# A minibinder for a RelE/ParE family toxin

The target is a RelE/ParE family toxin from a type II toxin-antitoxin system of Saprospirales.

Target sequence: MALRLEWTERAIIHLEELLNYWEDRNASKTYSLKLYSWIQTALKLLSYYPKSGRKTDNKRLFKKTVKDYFIYYTFDTNTLTIIAIIDIRRDPEYLKKFENIKIRH

The site follows a target helix that presents W38, T41, L45 and Y48, with Y49 in the loop just beyond. The target lysines K34, K44, K64 and K67 add positive charge around this largely nonpolar strip.

The starting binder has 85 residues: NKEEEEALELLYLLIMEYMIEYKEDPDEEKAKKIAKKILKKNPKVNEKLKDFEAEDKDKLLEKLKSAKDDDDVVKIFDEFFEENQ

Backbone model:
């Protein structure tokens, strides 16, 4: 059965920022709407197979790649929580520090 | 029926994951057509999907990496379901 999806405030802000970035860059919603759809599709599949993302050094934190982004998430028996969406080309030190941050539900 | 609809959704999601991962322009309508073909050829695929684990998904996606066209995608799914008892 599929897990219920929940979004942190941080992840919602990240999603809005990345969609706005592409809309502004392209002067069009064409790619941002596709990217949104692809993220939602990937999250839906993760809701069926939550262990299919990559493990981080934080045992509770997983990450899934969709295009240029890492989607960071955690899950329990009922819920998959999206924690952050971060560009994969960020400084490796920034990403490593983020992966070590204590996760709150 | 519900089981058939759930199998179709899961097949669609797996095909879209393949397209998102390996294709420049994922095509939702094409993914739906491929999912329907696979379901028609594998009417009991829902039973196999219940036992699917993350590792099975990863193996399937790795095999799909070499697909040359839509017919190859269907063939790879068919062979994958035959191999997984």
């Amino acid at each position: 059965m599929a897990l219920r999806l929940e979004w942190t405030e941080r992840a919602i802000i990240h999603l809005e920022e990345l969609l706005n970035y592409w809309e502004d860059r392209n002067a069009s919603k064409t790619y941002s709407l596709k990217l949104y759809s692809w993220i939602q599709t990937a999250l839906k599949l993760l809701s069926y197979y939550p262990k299919s993302g990559r493990k981080t050094d934080n045992k509770r934190l997983f990450k899934k790649t969709v295009k240029d982004y890492f989607i960071y998430y955690t899950f329990d028996t009922n819920t998959l929580t999206i924690i952050a969406i971060i560009d994969i080309r960020r400084d490796p030190e920034y990403l490593k520090k983020f992966e070590n941050i204590k996760i709150r539900h | 029926n519900k089981e058939e609809e759930e199998a179709l959704e899961l097949l669609y999601l797996l095909i879209m994951e393949y397209m998102i991962e390996y294709k420049e322009d994922p095509d939702e309508e094409k993914a739906k057509k491929i999912a329907k073909k696979i379901l028609k050829k594998n009417p009991k695929v829902n039973e196999k999907l219940k036992d699917f684990e993350a590792e099975d998904k990863d193996k399937l996606l790795e095999k799909l990496k070499s697909a040359k066209d839509d017919d190859d995608v269907v063939k790879i799914f068919d062979e994958f379901f035959e191999e997984n008892q």

Its first helix lays L10, L13, L14, M16 and I20 along the strip, while loops and other helices reach the edges. All structures here are computed, and each effect on binding is a model's estimate rather than a measurement. Each round makes one or more replacements in the current lead, the best binder so far, and is judged against it.

## The binding face and the surface beyond it

Round 1 makes the replacement E82D, which is predicted to be tolerated, leaving the starting design as the current lead. Neither acid makes a steady target contact from this position in binder helix 5.

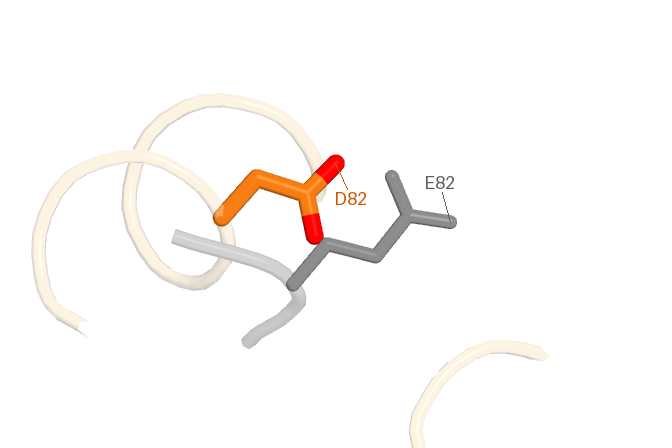
E82D has no target residue near enough to draw; close-ups show the old side chain in gray, the new in orange and target residues in blue. Each close-up shows one of several predicted models, with close polar atoms joined by dashes; the discussion ignores those that don't recur across predictions.

Round 2 combines L13Q, L14F and E17D, and the modelled interface deteriorates sharply. Beforehand, all three binder positions touch target L45, with L13 also against target T41, K44 and Y48, and E17 paired with target K64. The variant cannot be placed reliably and is dropped, with no way to blame a single replacement.

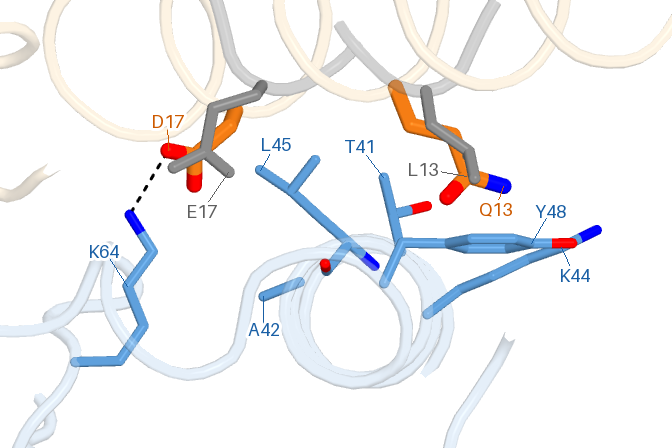
L13Q and E17D are shown with target T41, K44, L45, Y48 and K64.

In round 3, E9Q, D25F and L49Q are predicted to diminish binding greatly. Binder position 9 trades its hydrogen bond to target Y48 for packing, and loop position 25 loses its salt bridge to target K34. Binder Q49 settles against target Y49 and binder A54 gains contacts, but the binder's L10, L13 and L14 all lose some packing. The gains at the edge apparently cannot cover the losses.

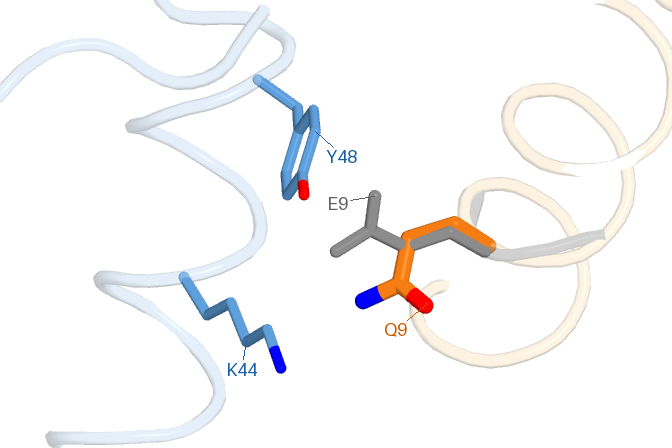
E9Q is shown with target K44 and Y48, the old binder laid onto the new pose.

Round 4 tries E17D alone, which is predicted to boost binding and enters the current lead. Like glutamate, aspartate touches target L45 and forms a salt bridge with target K64, so the contacts do not explain the gain. Perhaps the shorter acid gives up less freedom on pairing. The loss in round 2 now seems more likely to involve L13Q or L14F.

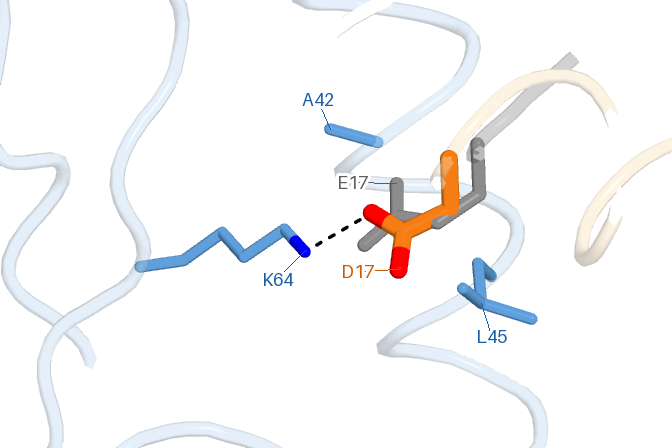
E17D is shown with target A42, L45 and K64.

## Around target L45, Y48 and Y49

Round 5 brings E6Y, L14V and E24W, together predicted to destabilize the complex severely. Binder position 6 still rests on target Y48, and loop position 24 remains marginal. The smaller V14 hardly reaches target L45, a plausible cause that this combination cannot isolate.

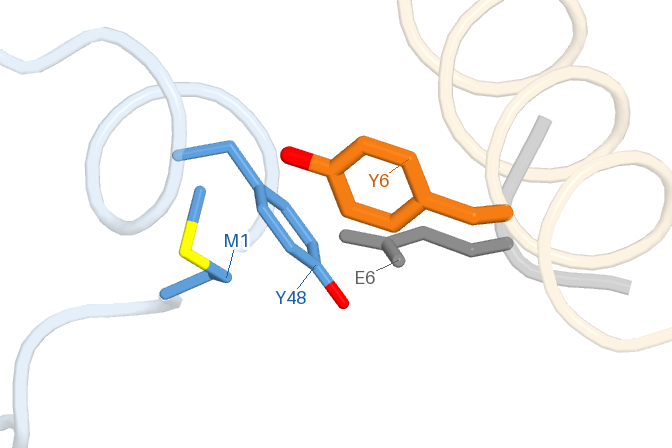
E6Y is shown with target M1 and Y48.

With E6D in round 6, predicted binding is essentially unchanged, and the replacement is not kept. The shorter side chain loses steady contact with target Y48, suggesting that binder E6 contributes little there.

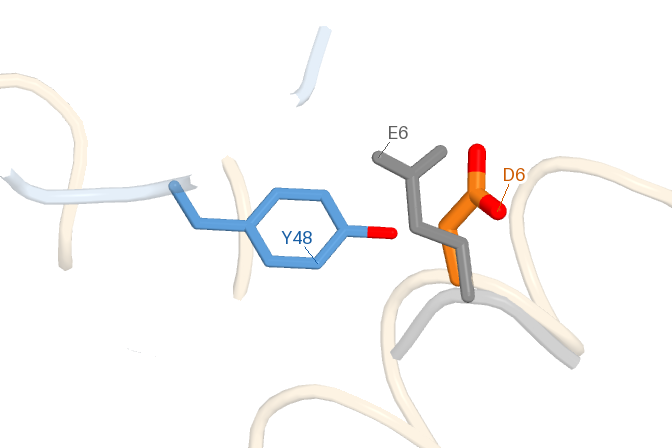
E6D is shown beside target Y48.

L13S, in round 7, is predicted to be highly damaging. In the current lead, this leucine nestles among target K44, L45 and Y48; with serine, no dependable binding arrangement emerges. A small polar side chain probably leaves that nonpolar space unfilled.

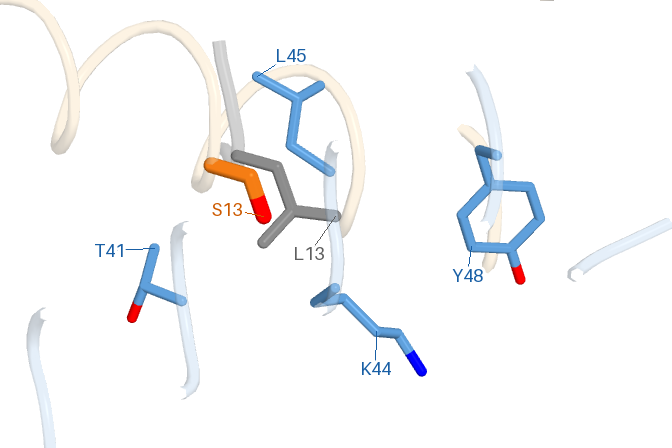
L13S is shown with target T41, K44, L45 and Y48.

Round 8 tests L13T, and the modelled interface deteriorates greatly. Threonine still touches target K44 and L45 but misses target Y48. Binder E9 also loses its hydrogen bond to that tyrosine, and binder D25 its salt bridge to target K34. Leucine's reach may help seat the whole binder.

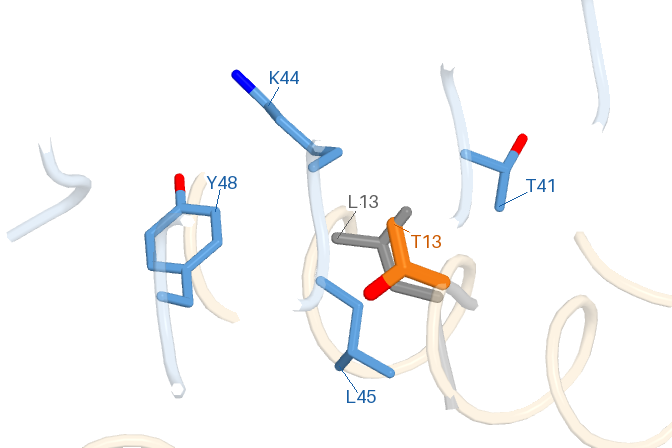
L13T is shown with target T41, K44, L45 and Y48.

Round 9 introduces F52W, which is predicted to be tolerated but is not carried forward. Either ring lies against target Y49, so this binder loop seems to have room for a larger aromatic without profiting from it.

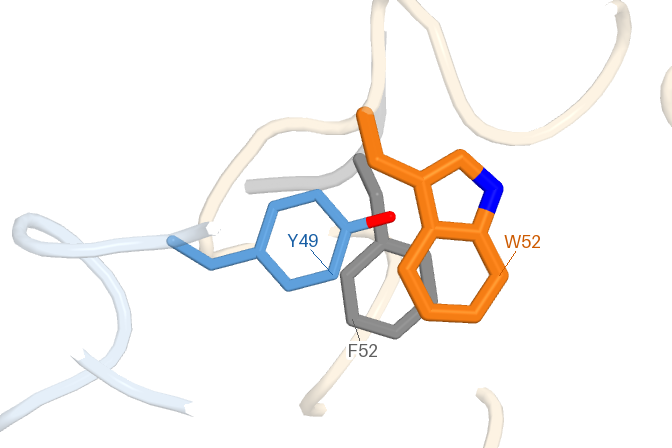
F52W is shown beside target Y49.

In round 10, L13D is predicted to diminish binding drastically. The leucine's contacts with target K44, L45 and Y48 give way to an uncertain placement of the binder. Even with a lysine nearby, stripping water from a short acid in this nonpolar setting is probably too costly.

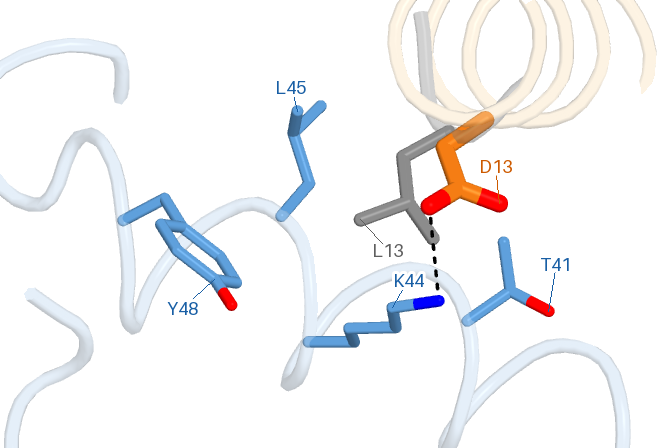
L13D is shown with target T41, K44, L45 and Y48.

## The lysine border and its neighbours

Round 11 makes D17N, predicted to destabilize the complex strongly. Asparagine keeps the contact with target L45, but the salt bridge to target K64 becomes a hydrogen bond, and binder E9 loses its hydrogen bond to target Y48. Since the two side chains are nearly the same size, the negative charge is probably what matters.

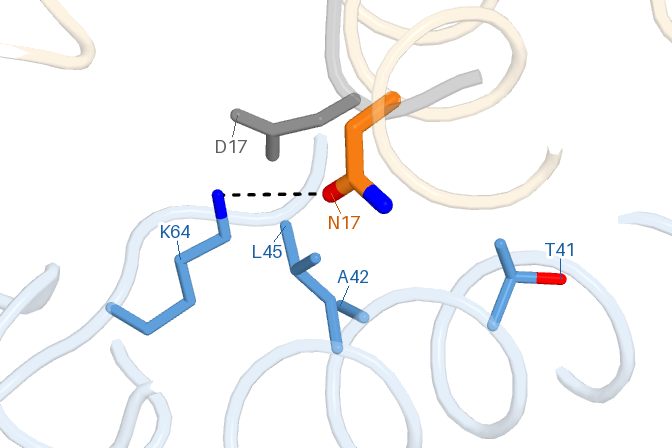
D17N is shown with target T41, A42, L45 and K64.

E9W, K23Q and P26M arrive together in round 12 and are predicted to be very damaging. In the current lead, binder E9 pairs with target K44 and hydrogen-bonds to target Y48. In the binder's loop, K23 has a backbone hydrogen bond with target K67, and P26 leans on target W38. The variant's position is too uncertain to tell which change matters most.

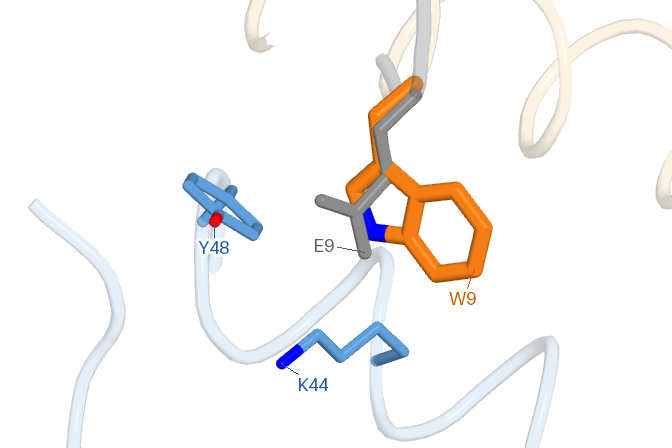
E9W is shown with target K44 and Y48.

Round 13 combines L14F, E28Q and K57R, and the modelled interface deteriorates. Despite its bulk, binder F14 only grazes target L45. The hydrogen bonds from binder position 28 to target S37 and from binder E9 to target Y48 disappear, while arginine keeps a positive charge near target K64. Any of these could contribute, and a new contact between binder A54 and target R54 does not rescue the design.

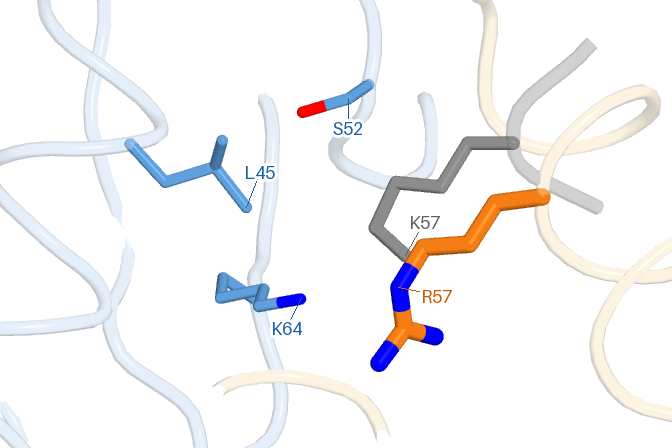
K57R is shown with target L45, S52 and K64.

In round 14, K57N is predicted to stabilize the complex, and it joins E17D in the current lead. The old lysine, in binder helix 4, sits close to the like charge of target K64. Neutral asparagine only brushes target S52 and K64, so the benefit probably comes from relieving repulsion.

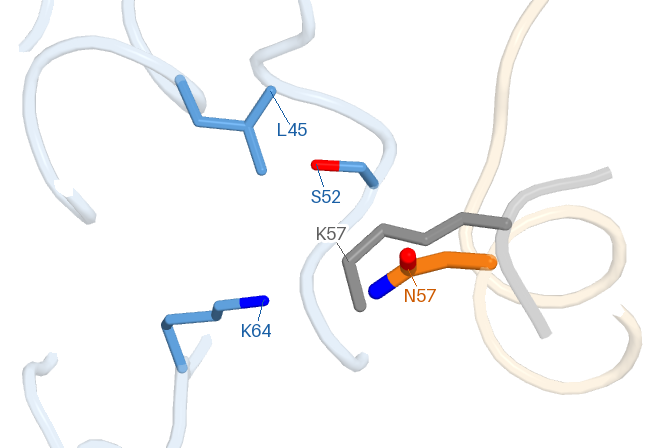
K57N is shown with target L45, S52 and K64.

## Along the target helix from T41 to Y48

Round 15 tries M16E, which is predicted to diminish binding severely. The methionine in binder helix 1 covers target T41, whereas the glutamate variant finds no convincing placement. Although the site is rich in lysines, an acid seems a poor substitute for this nonpolar contact.

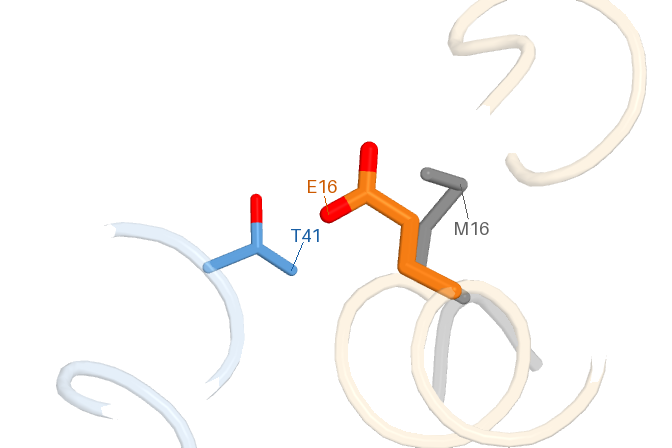
M16E is shown with target T41, the variant laid onto the earlier design's pose.

E6K, in round 16, is predicted to be tolerated, and the current lead stays as it is. Binder E6 now only skims target M1 and Y48, while lysine lies against the tyrosine and hydrogen-bonds to it. The added contacts bring no clear gain, and the sign of the charge seems unimportant here.

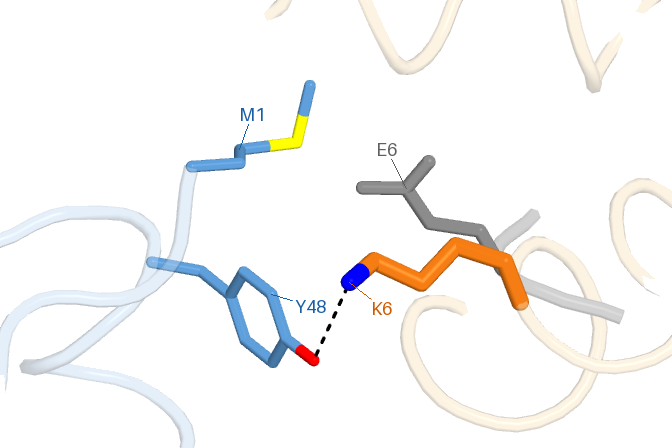
E6K is shown with target M1 and Y48.

Round 17 brings E6L, L10I and V45A, a set that is predicted to be advantageous and is kept. Binder L6 rests on target Y48, which the glutamate scarcely reaches, and binder I10 preserves the contacts with target Y48 and Y49. Position 45, in binder helix 3, has no steady target contact before or after. Better nonpolar cover of the tyrosines is a reasonable explanation, but no single replacement can take the credit.

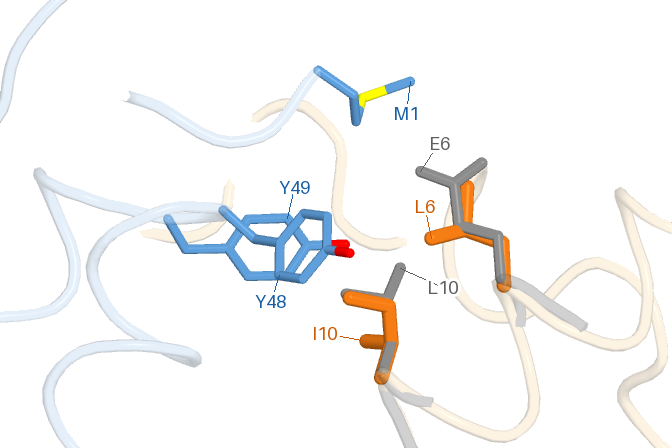
L10I and E6L are shown with target M1, Y48 and Y49.

## The whole interface

The best design carries E6L, L10I, E17D, V45A and K57N. Its interface is modelled with confidence, and it is predicted to bind far better than the starting design.

Final sequence: NKEEELALEILYLLIMDYMIEYKEDPDEEKAKKIAKKILKKNPKANEKLKDFEAEDNDKLLEKLKSAKDDDDVVKIFDEFFEENQ

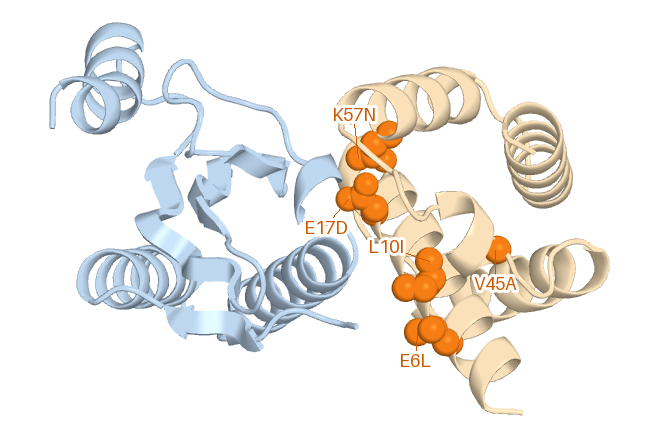
The final complex is shown with the target in pale blue, the binder in pale orange and side chains that differ from the start as orange spheres.

The predictions favor a binder helix with a nonpolar face against target W38, T41, L45, Y48 and Y49. Leucine at binder position 13 has the clearest support, along with methionine at 16. Binder L6, I10 and L14 suit the same pattern, though their evidence comes from combined replacements. Binder position 52 accepts either phenylalanine or tryptophan against target Y49.

Near target K64, the predictions favor an acid at binder position 17, preferably aspartate, and neutral asparagine over lysine at 57. The final model also retains the polar links from binder E9 to target Y48 and from binder D25 to target K34, although neither position is tested alone. The choices they disfavor are small polar or acidic side chains at binder position 13, an acid at 16, loss of the charge at 17, and a positive charge facing target K64.